# Designing a nanobody against a bacterial flavodoxin-like protein

The target is a bacterial protein containing a flavodoxin-like domain, and the sequence used here may be only one domain of it.

Target sequence: MKTAVIYYSRTGHSKRIAQAIGESLGVEPMNIKQKPKLSDVDLLFVVGGIYGGKSSPDLQSYMINVKNDQVNKAALVTSCMSKNTKQNEIRIVMKLNGIDVAEEEFICQGNFLFFGKGHPSDEDVNNAVAFANRMLAKQSMS

The binder is a nanobody (VHH), with residues numbered sequentially along the chain rather than by an antibody scheme.

Starting sequence: QVQLQESGGGLVQAGGSLRLSCAASGNDDLLRYMGWYRQAPGKEREFVAAITTGGNTEYADSVKGRFTISRDNAKNTVYLQMNSLKPEDTAVYYCASFFGSYWGQGTQVTVSS

This is the structural model for those sequences.
């Protein structure tokens, strides 16, 4: 079972979450800005934020070029920006490329007490790690 | 940059059909993944359908089997054939480029019971 973690982060929130998941899974998270090459990935975690109601254009552009001969299955981890906000565009792009995307998506609850912006707590980070381990366990059973 | 112009909206009886068109121009890389979203009054904009230049498609569950997305790559035009329309399909329909934040102005679809 080969796992990978990629992220795009403008505020550091997605990076913090990706780093915690990577530490738990024993893999180094990869910043999509560095255009990492993915090959033979059984389970990919895509960690991203939502900006202006959408995933970042950089993350969308990167994911357009990721095909199902590089990645078998993916799970989405959404950093805190607003409640109930998902990486819908990333999901659509990956499915169009033939990648099996887990229906369950982790959405960071966030702390909005600081000027109305999402901010992951230690609990949010721990819950993201728990989510990643559940997805890995599900993949290993199939 | 990209320009998107929707057409084909209108008023139709439940059970009827409409065909939407989206004429696109601009950077071809930004037009590789295109689709349709819709927004009903008081609701958030929601995904309807998407298509690649290679012809791969995705649909929202609520429209599968009723709507068909297609494209003419030579004309850079995307179509949405909407059959078996229901009152809950009433919305403003937006053509979109998924690469970047490009949207058309929208075309109204109204389905009467």

The site on the target is mostly helical: P57, Q60, S61, I64, N65, E89, I92, V93, K95, L96 and N97 lie in helices, while K54 and K67 lie in loops. All structures and binding effects described here are computed, not measured. Each step makes one substitution in the best design so far, called the reference.

## 1. F99P

What is the predicted binding outcome of F99P, in the binder's CDR3?

Prediction: A plain improvement. The starting design has no dependable modelled pose, whereas the variant settles with P99 against the target's Q60, S61 and I64. Proline is compact and restricts the backbone, so it may hold CDR3 in a shape that suits this helix. F99P is carried forward in the new reference.

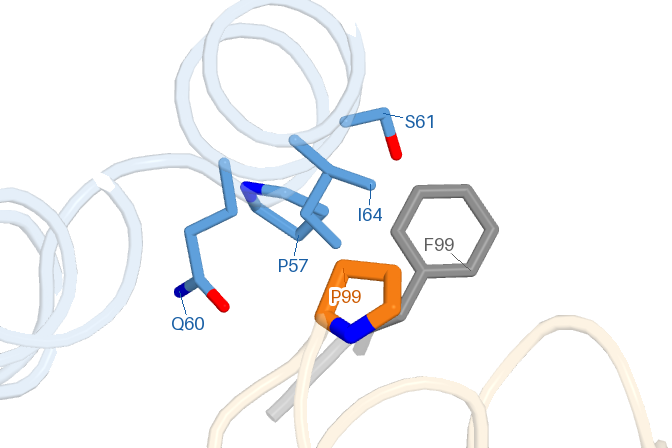
F99P beside target residues P57, Q60, S61 and I64, with the old side chain in gray, the new one in orange and the target's residues in blue. Here and below, any dashes link polar atoms that lie close in one sampled model; only those that persist from model to model count as bonds in the text.

## 2. Y33F

Could Y33F, in CDR1, boost the binder's affinity for the target?

Prediction: No, it likely reduces binding. The binder's Y33 lies against the target's I64, V93 and L96, and forms hydrogen bonds with N97 and the backbone of I64. Phenylalanine keeps the ring but lacks the hydroxyl. The variant cannot be placed reliably, so whether the missing hydrogen bonds cause the drop remains open. Y33 stays.

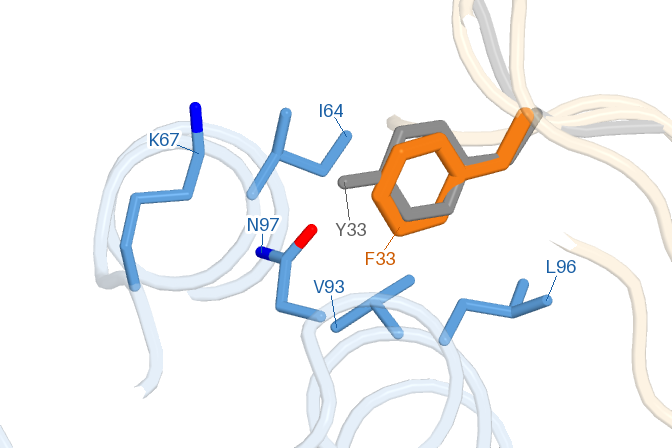
Y33F with target residues I64, K67, V93, L96 and N97.

## 3. Y33L

How would you characterise the effect of Y33L on binding to the target?

Prediction: Unfavourable, as modelled binding suffers. Leucine is chemically suited to the nonpolar target residues around the binder's Y33, but it is shorter and branched, and its side chain forms no hydrogen bonds. No convincing pose emerges, which suggests that hydrophobicity alone is not enough here. The reference is unchanged.

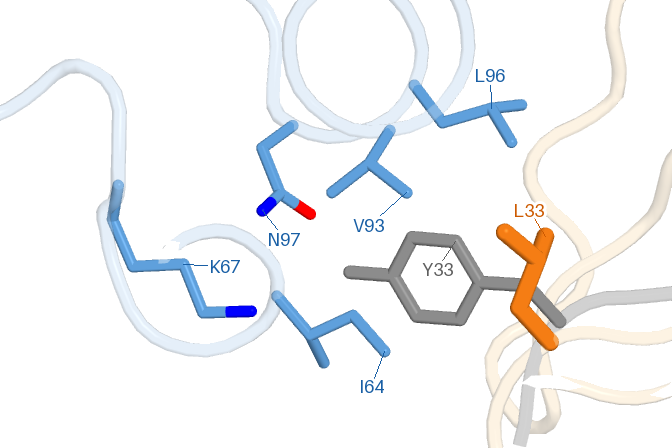
Y33L with target residues I64, K67, V93, L96 and N97.

## 4. N56F

Should I prioritize N56F, in CDR2, when choosing which binders to make?

Prediction: No, deprioritize it, since computed binding falls. The binder's N56 only grazes the target's L96. A phenylalanine could in principle enlarge that contact, but the variant's placement becomes uncertain. The ring may be too bulky for this spot, although so faint an original contact explains little. N56 is kept.

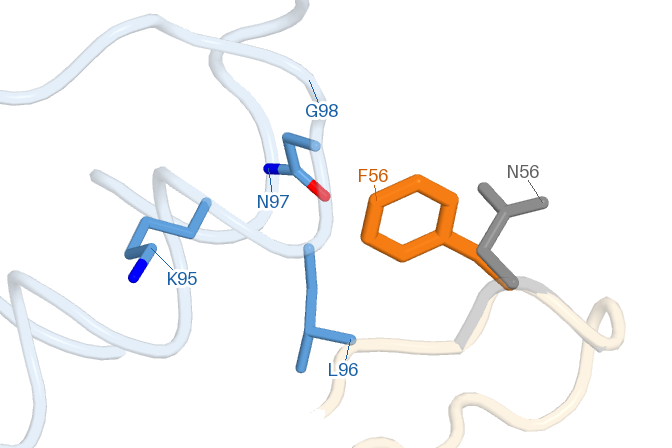
N56F, with the variant laid onto the earlier design's pose, near target residues K95, L96, N97 and G98.

## 5. S101A

Were the binder to carry S101A in CDR3, how would it fare against the reference?

Prediction: Likely far worse. The binder's S101 touches the target's K54 and forms a hydrogen bond with Q60. Alanine removes only the hydroxyl, yet the model no longer finds a reliable pose. A small polar group may help position CDR3 against these polar neighbours, at least in the present reference. S101 remains.

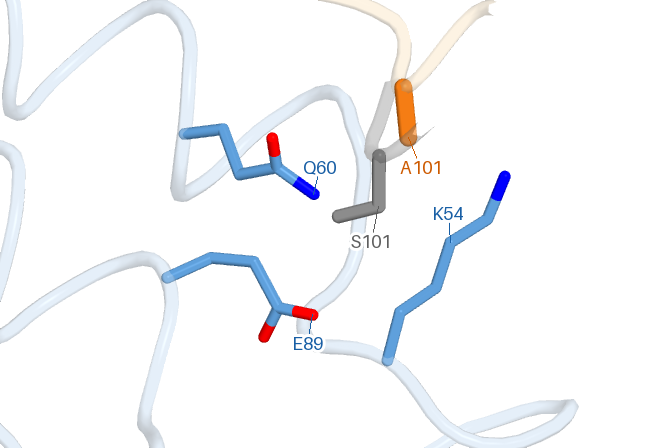
S101A with target residues K54, Q60 and E89.

## 6. S101G

What is the predicted binding outcome of S101G?

Prediction: A reduction, though a smaller one than with alanine. Glycine removes the side chain altogether and loosens the backbone, and the pose is again unresolved. Both replacements lack serine's hydroxyl, consistent with a role for the bond to the target's Q60, but the contacts do not explain why glycine costs less. The reference stands.

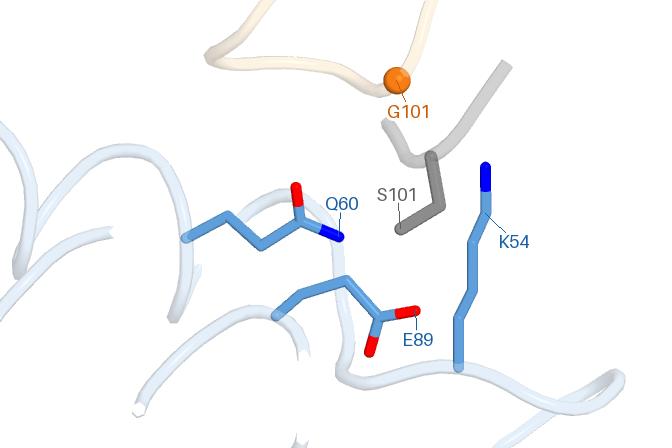
S101G with target residues K54, Q60 and E89.

## 7. E58F

Could E58F, in CDR2, strengthen binding to the target?

Prediction: No, it likely weakens binding a great deal. The binder's E58 rests against the target's K95 and L96 and forms a salt bridge with K95. Phenylalanine removes the charge and adds a broad, rigid ring, leaving no trustworthy pose. The ring may fit poorly against this helix, though this step alone cannot separate shape from charge. The substitution is dropped.

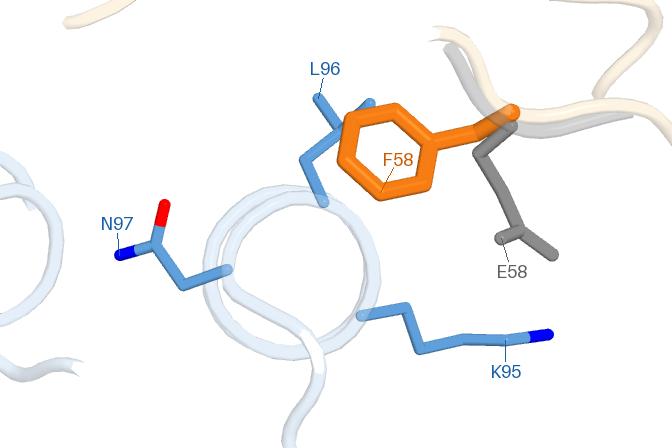
E58F, with the variant laid onto the earlier design's pose, near target residues K95, L96 and N97.

## 8. R32Q

How would you characterise the effect of R32Q, in CDR1?

Prediction: Strongly unfavourable for modelled binding. The binder's R32 leans on the target's I64 and forms a hydrogen bond with N65. Glutamine can also form hydrogen bonds, but it is shorter and uncharged, and the variant has no well-defined placement. Arginine's reach may be what lets it meet both target residues. R32 is retained.

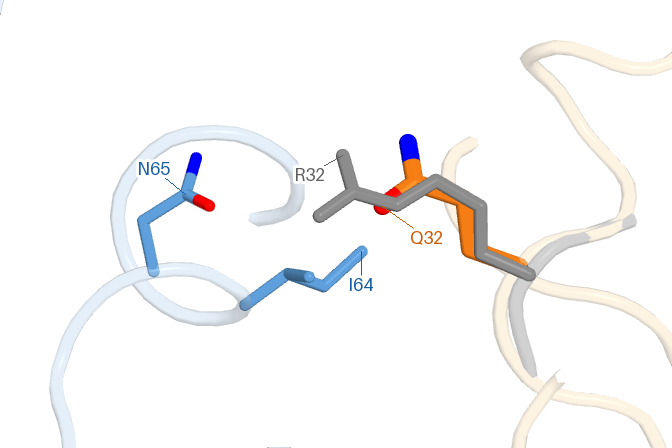
R32Q with target residues I64 and N65.

## 9. Y33M

Should I prioritize Y33M when choosing which binders to make?

Prediction: There is no particular reason to, as computed binding is about the same. The binder's M33 keeps tyrosine's packing against the target's I64, V93 and L96 while giving up both hydrogen bonds, so those bonds are not indispensable. Methionine's long, flexible chain may adapt to this patch in a way that phenylalanine and leucine cannot. The reference keeps Y33.

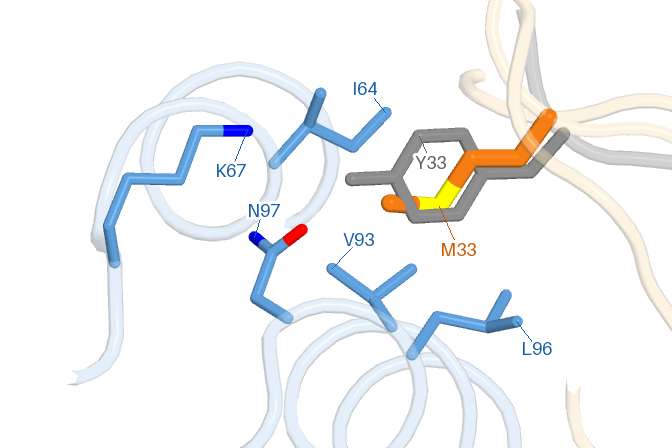
Y33M with target residues I64, K67, V93, L96 and N97.

## 10. E58L

Were the binder to carry E58L, how would it fare against the reference?

Prediction: Likely far better. The binder's L58 gives up the salt bridge with the target's K95, but still lies against K95 and L96 and now reaches I92 as well. Leucine probably suits the nonpolar surface formed by I92, L96 and the hydrocarbon stem of K95. Since E58F also removes the charge, its poor result now looks more like a matter of shape. E58L joins F99P in the reference.

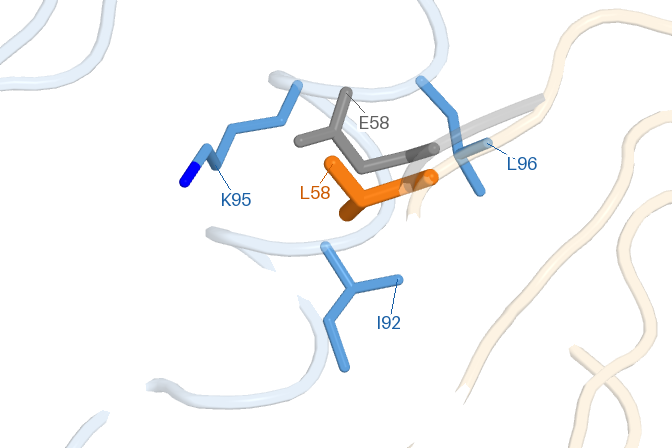
E58L with target residues I92, K95 and L96.

## 11. G100L

What is the predicted binding outcome of G100L, in CDR3?

Prediction: A plain improvement. The binder's G100 forms backbone hydrogen bonds with the target's K54 and Q60. L100 keeps the bond to Q60, loses the one to K54 and adds packing against E89.

Other contacts shift too. The binder's F98 gains contact with the target's I92 and V93, and the binder's N56 forms a hydrogen bond to the backbone of target L96. Meanwhile, the binder's P99 leaves target I64, and S101 loses its contacts with target K54 and Q60. The gain may therefore reflect a reseating of the interface as much as leucine's own contact. G100L is carried forward.

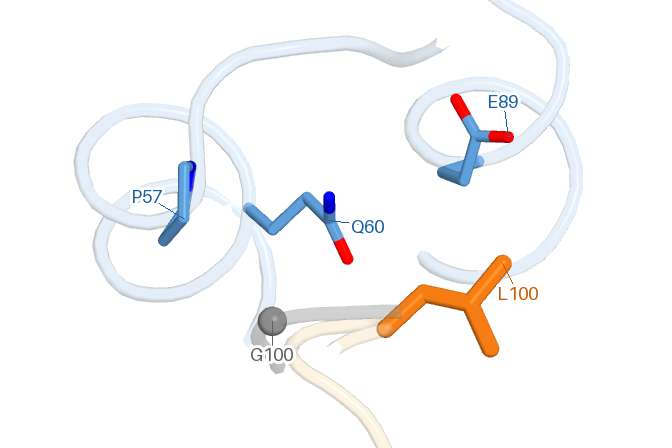
G100L with target residues P57, Q60 and E89.

## 12. P99K

Could P99K boost the binder's affinity for the target?

Prediction: No, it likely reduces binding sharply. The binder's P99 now nestles against the target's P57, Q60 and S61, all uncharged. Lysine releases the backbone restraint and brings a long, charged side chain, and no credible pose results. Either change could unsettle CDR3. P99 stays.

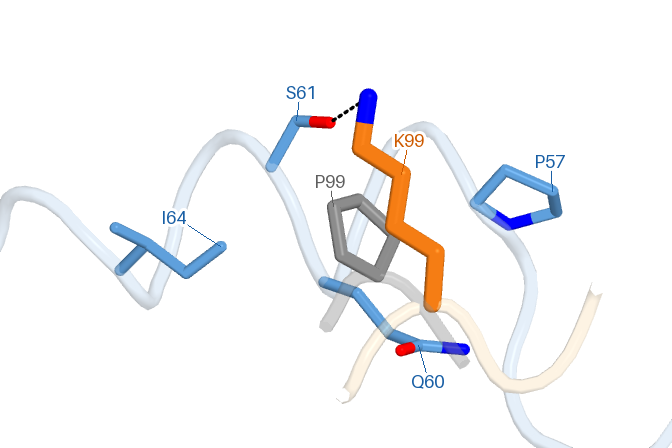
P99K with target residues P57, Q60, S61 and I64.

## 13. L100F

How would you characterise the effect of L100F on binding?

Prediction: Strongly unfavourable, with a large computed loss. The binder's F100 touches the target's S61 but has neither leucine's packing against E89 nor its backbone hydrogen bond to Q60. The neighbouring F98 loses contact with target V93, and P99 with target P57. The larger ring appears to displace the loop. L100 is kept.

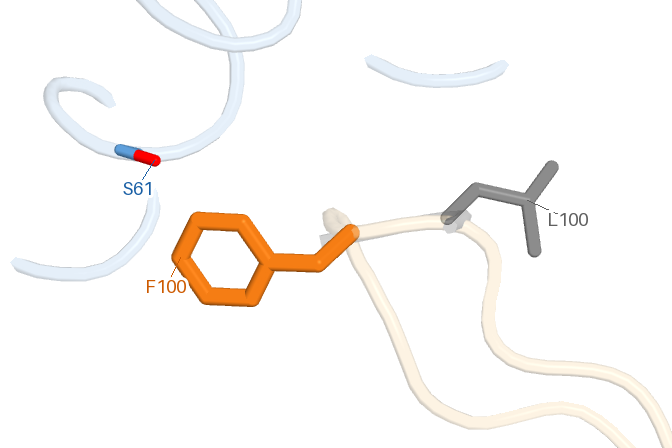
L100F, with the old binder laid onto the new pose, near target residue S61.

## 14. P99F

Should I prioritize P99F, which restores the starting residue, when choosing which binders to make?

Prediction: No, deprioritize it, since modelled binding falls steeply. The binder's F99 meets the target's Q60, S61 and I64, whereas proline meets P57, Q60 and S61. The binder's L100 moves from target E89 to P57, F98 loses target V93, and R32 comes close to the target's K67, another positive charge. A new hydrogen bond from the binder's Y37 to target E89 does not appear to compensate. As in steps 1 and 12, proline's compact, constrained shape seems to suit the loop better. The reference holds.

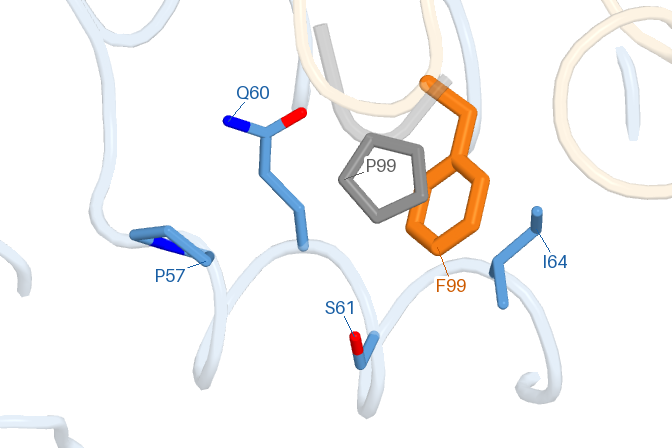
P99F with target residues P57, Q60, S61 and I64.

## 15. F98G

Were the binder to carry F98G in CDR3, how would it fare against the reference?

Prediction: Likely far worse. The binder's F98 covers the target's E89, I92 and V93. Glycine removes the entire ring and makes the loop more flexible, and the variant cannot be positioned with confidence. The ring probably serves as a hydrophobic anchor. F98 remains.

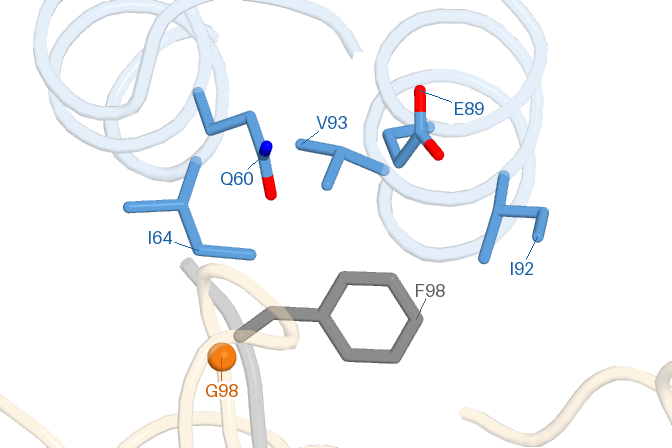
F98G with target residues Q60, I64, E89, I92 and V93.

## The final design

The best design overall comes from step 11 and carries E58L, F99P and G100L. It is predicted to bind far better than the starting design, and its interface is modelled with confidence.

Final sequence: QVQLQESGGGLVQAGGSLRLSCAASGNDDLLRYMGWYRQAPGKEREFVAAITTGGNTLYADSVKGRFTISRDNAKNTVYLQMNSLKPEDTAVYYCASFPLSYWGQGTQVTVSS

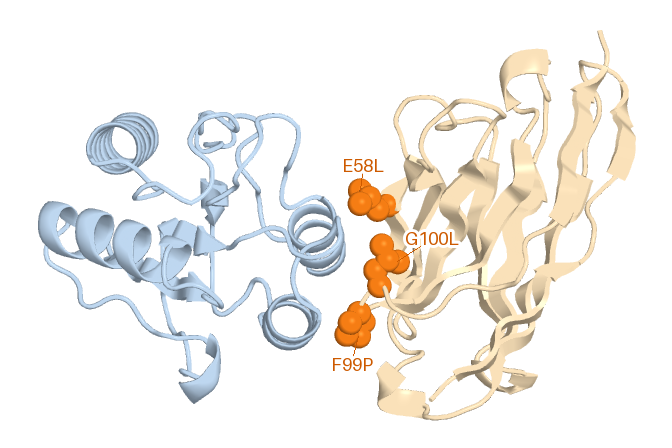
The whole final complex, with the target in pale blue, the binder in pale orange and the side chains that differ from the start as orange spheres.

## What this target wants from a binder

The predictions favour well-fitted nonpolar side chains over the target's I92, V93 and L96. The binder's L58 and F98 lie on this patch, joined by F47 against I92 and by A50 and T52 against L96, although those three are never varied. At binder position 58, leucine is preferred even at the price of a salt bridge.

At binder position 33, the predictions favour tyrosine, which in the final model packs against the target's I64, L96 and N97 and forms hydrogen bonds with K67, N97 and the I64 backbone. Methionine does about as well where it is tried, while phenylalanine and leucine do worse.

In CDR3, they favour the ring of F98, a compact proline at 99 against the target's P57, Q60 and S61, and a leucine at 100 that touches target E89 while its backbone bonds to Q60. They also support keeping the binder's polar N56, which bonds to the backbone of target L96, along with R32 and S101. The last two are tested only in an earlier reference and are not among the final contacts.

The predictions disfavour adding aromatic bulk: phenylalanine does worse than the retained residue at binder positions 56, 58, 99 and 100. Lysine at 99 and glycine at 98 are also best avoided. Throughout the modelled interface, a side chain's shape appears to matter as much as its hydrophobicity.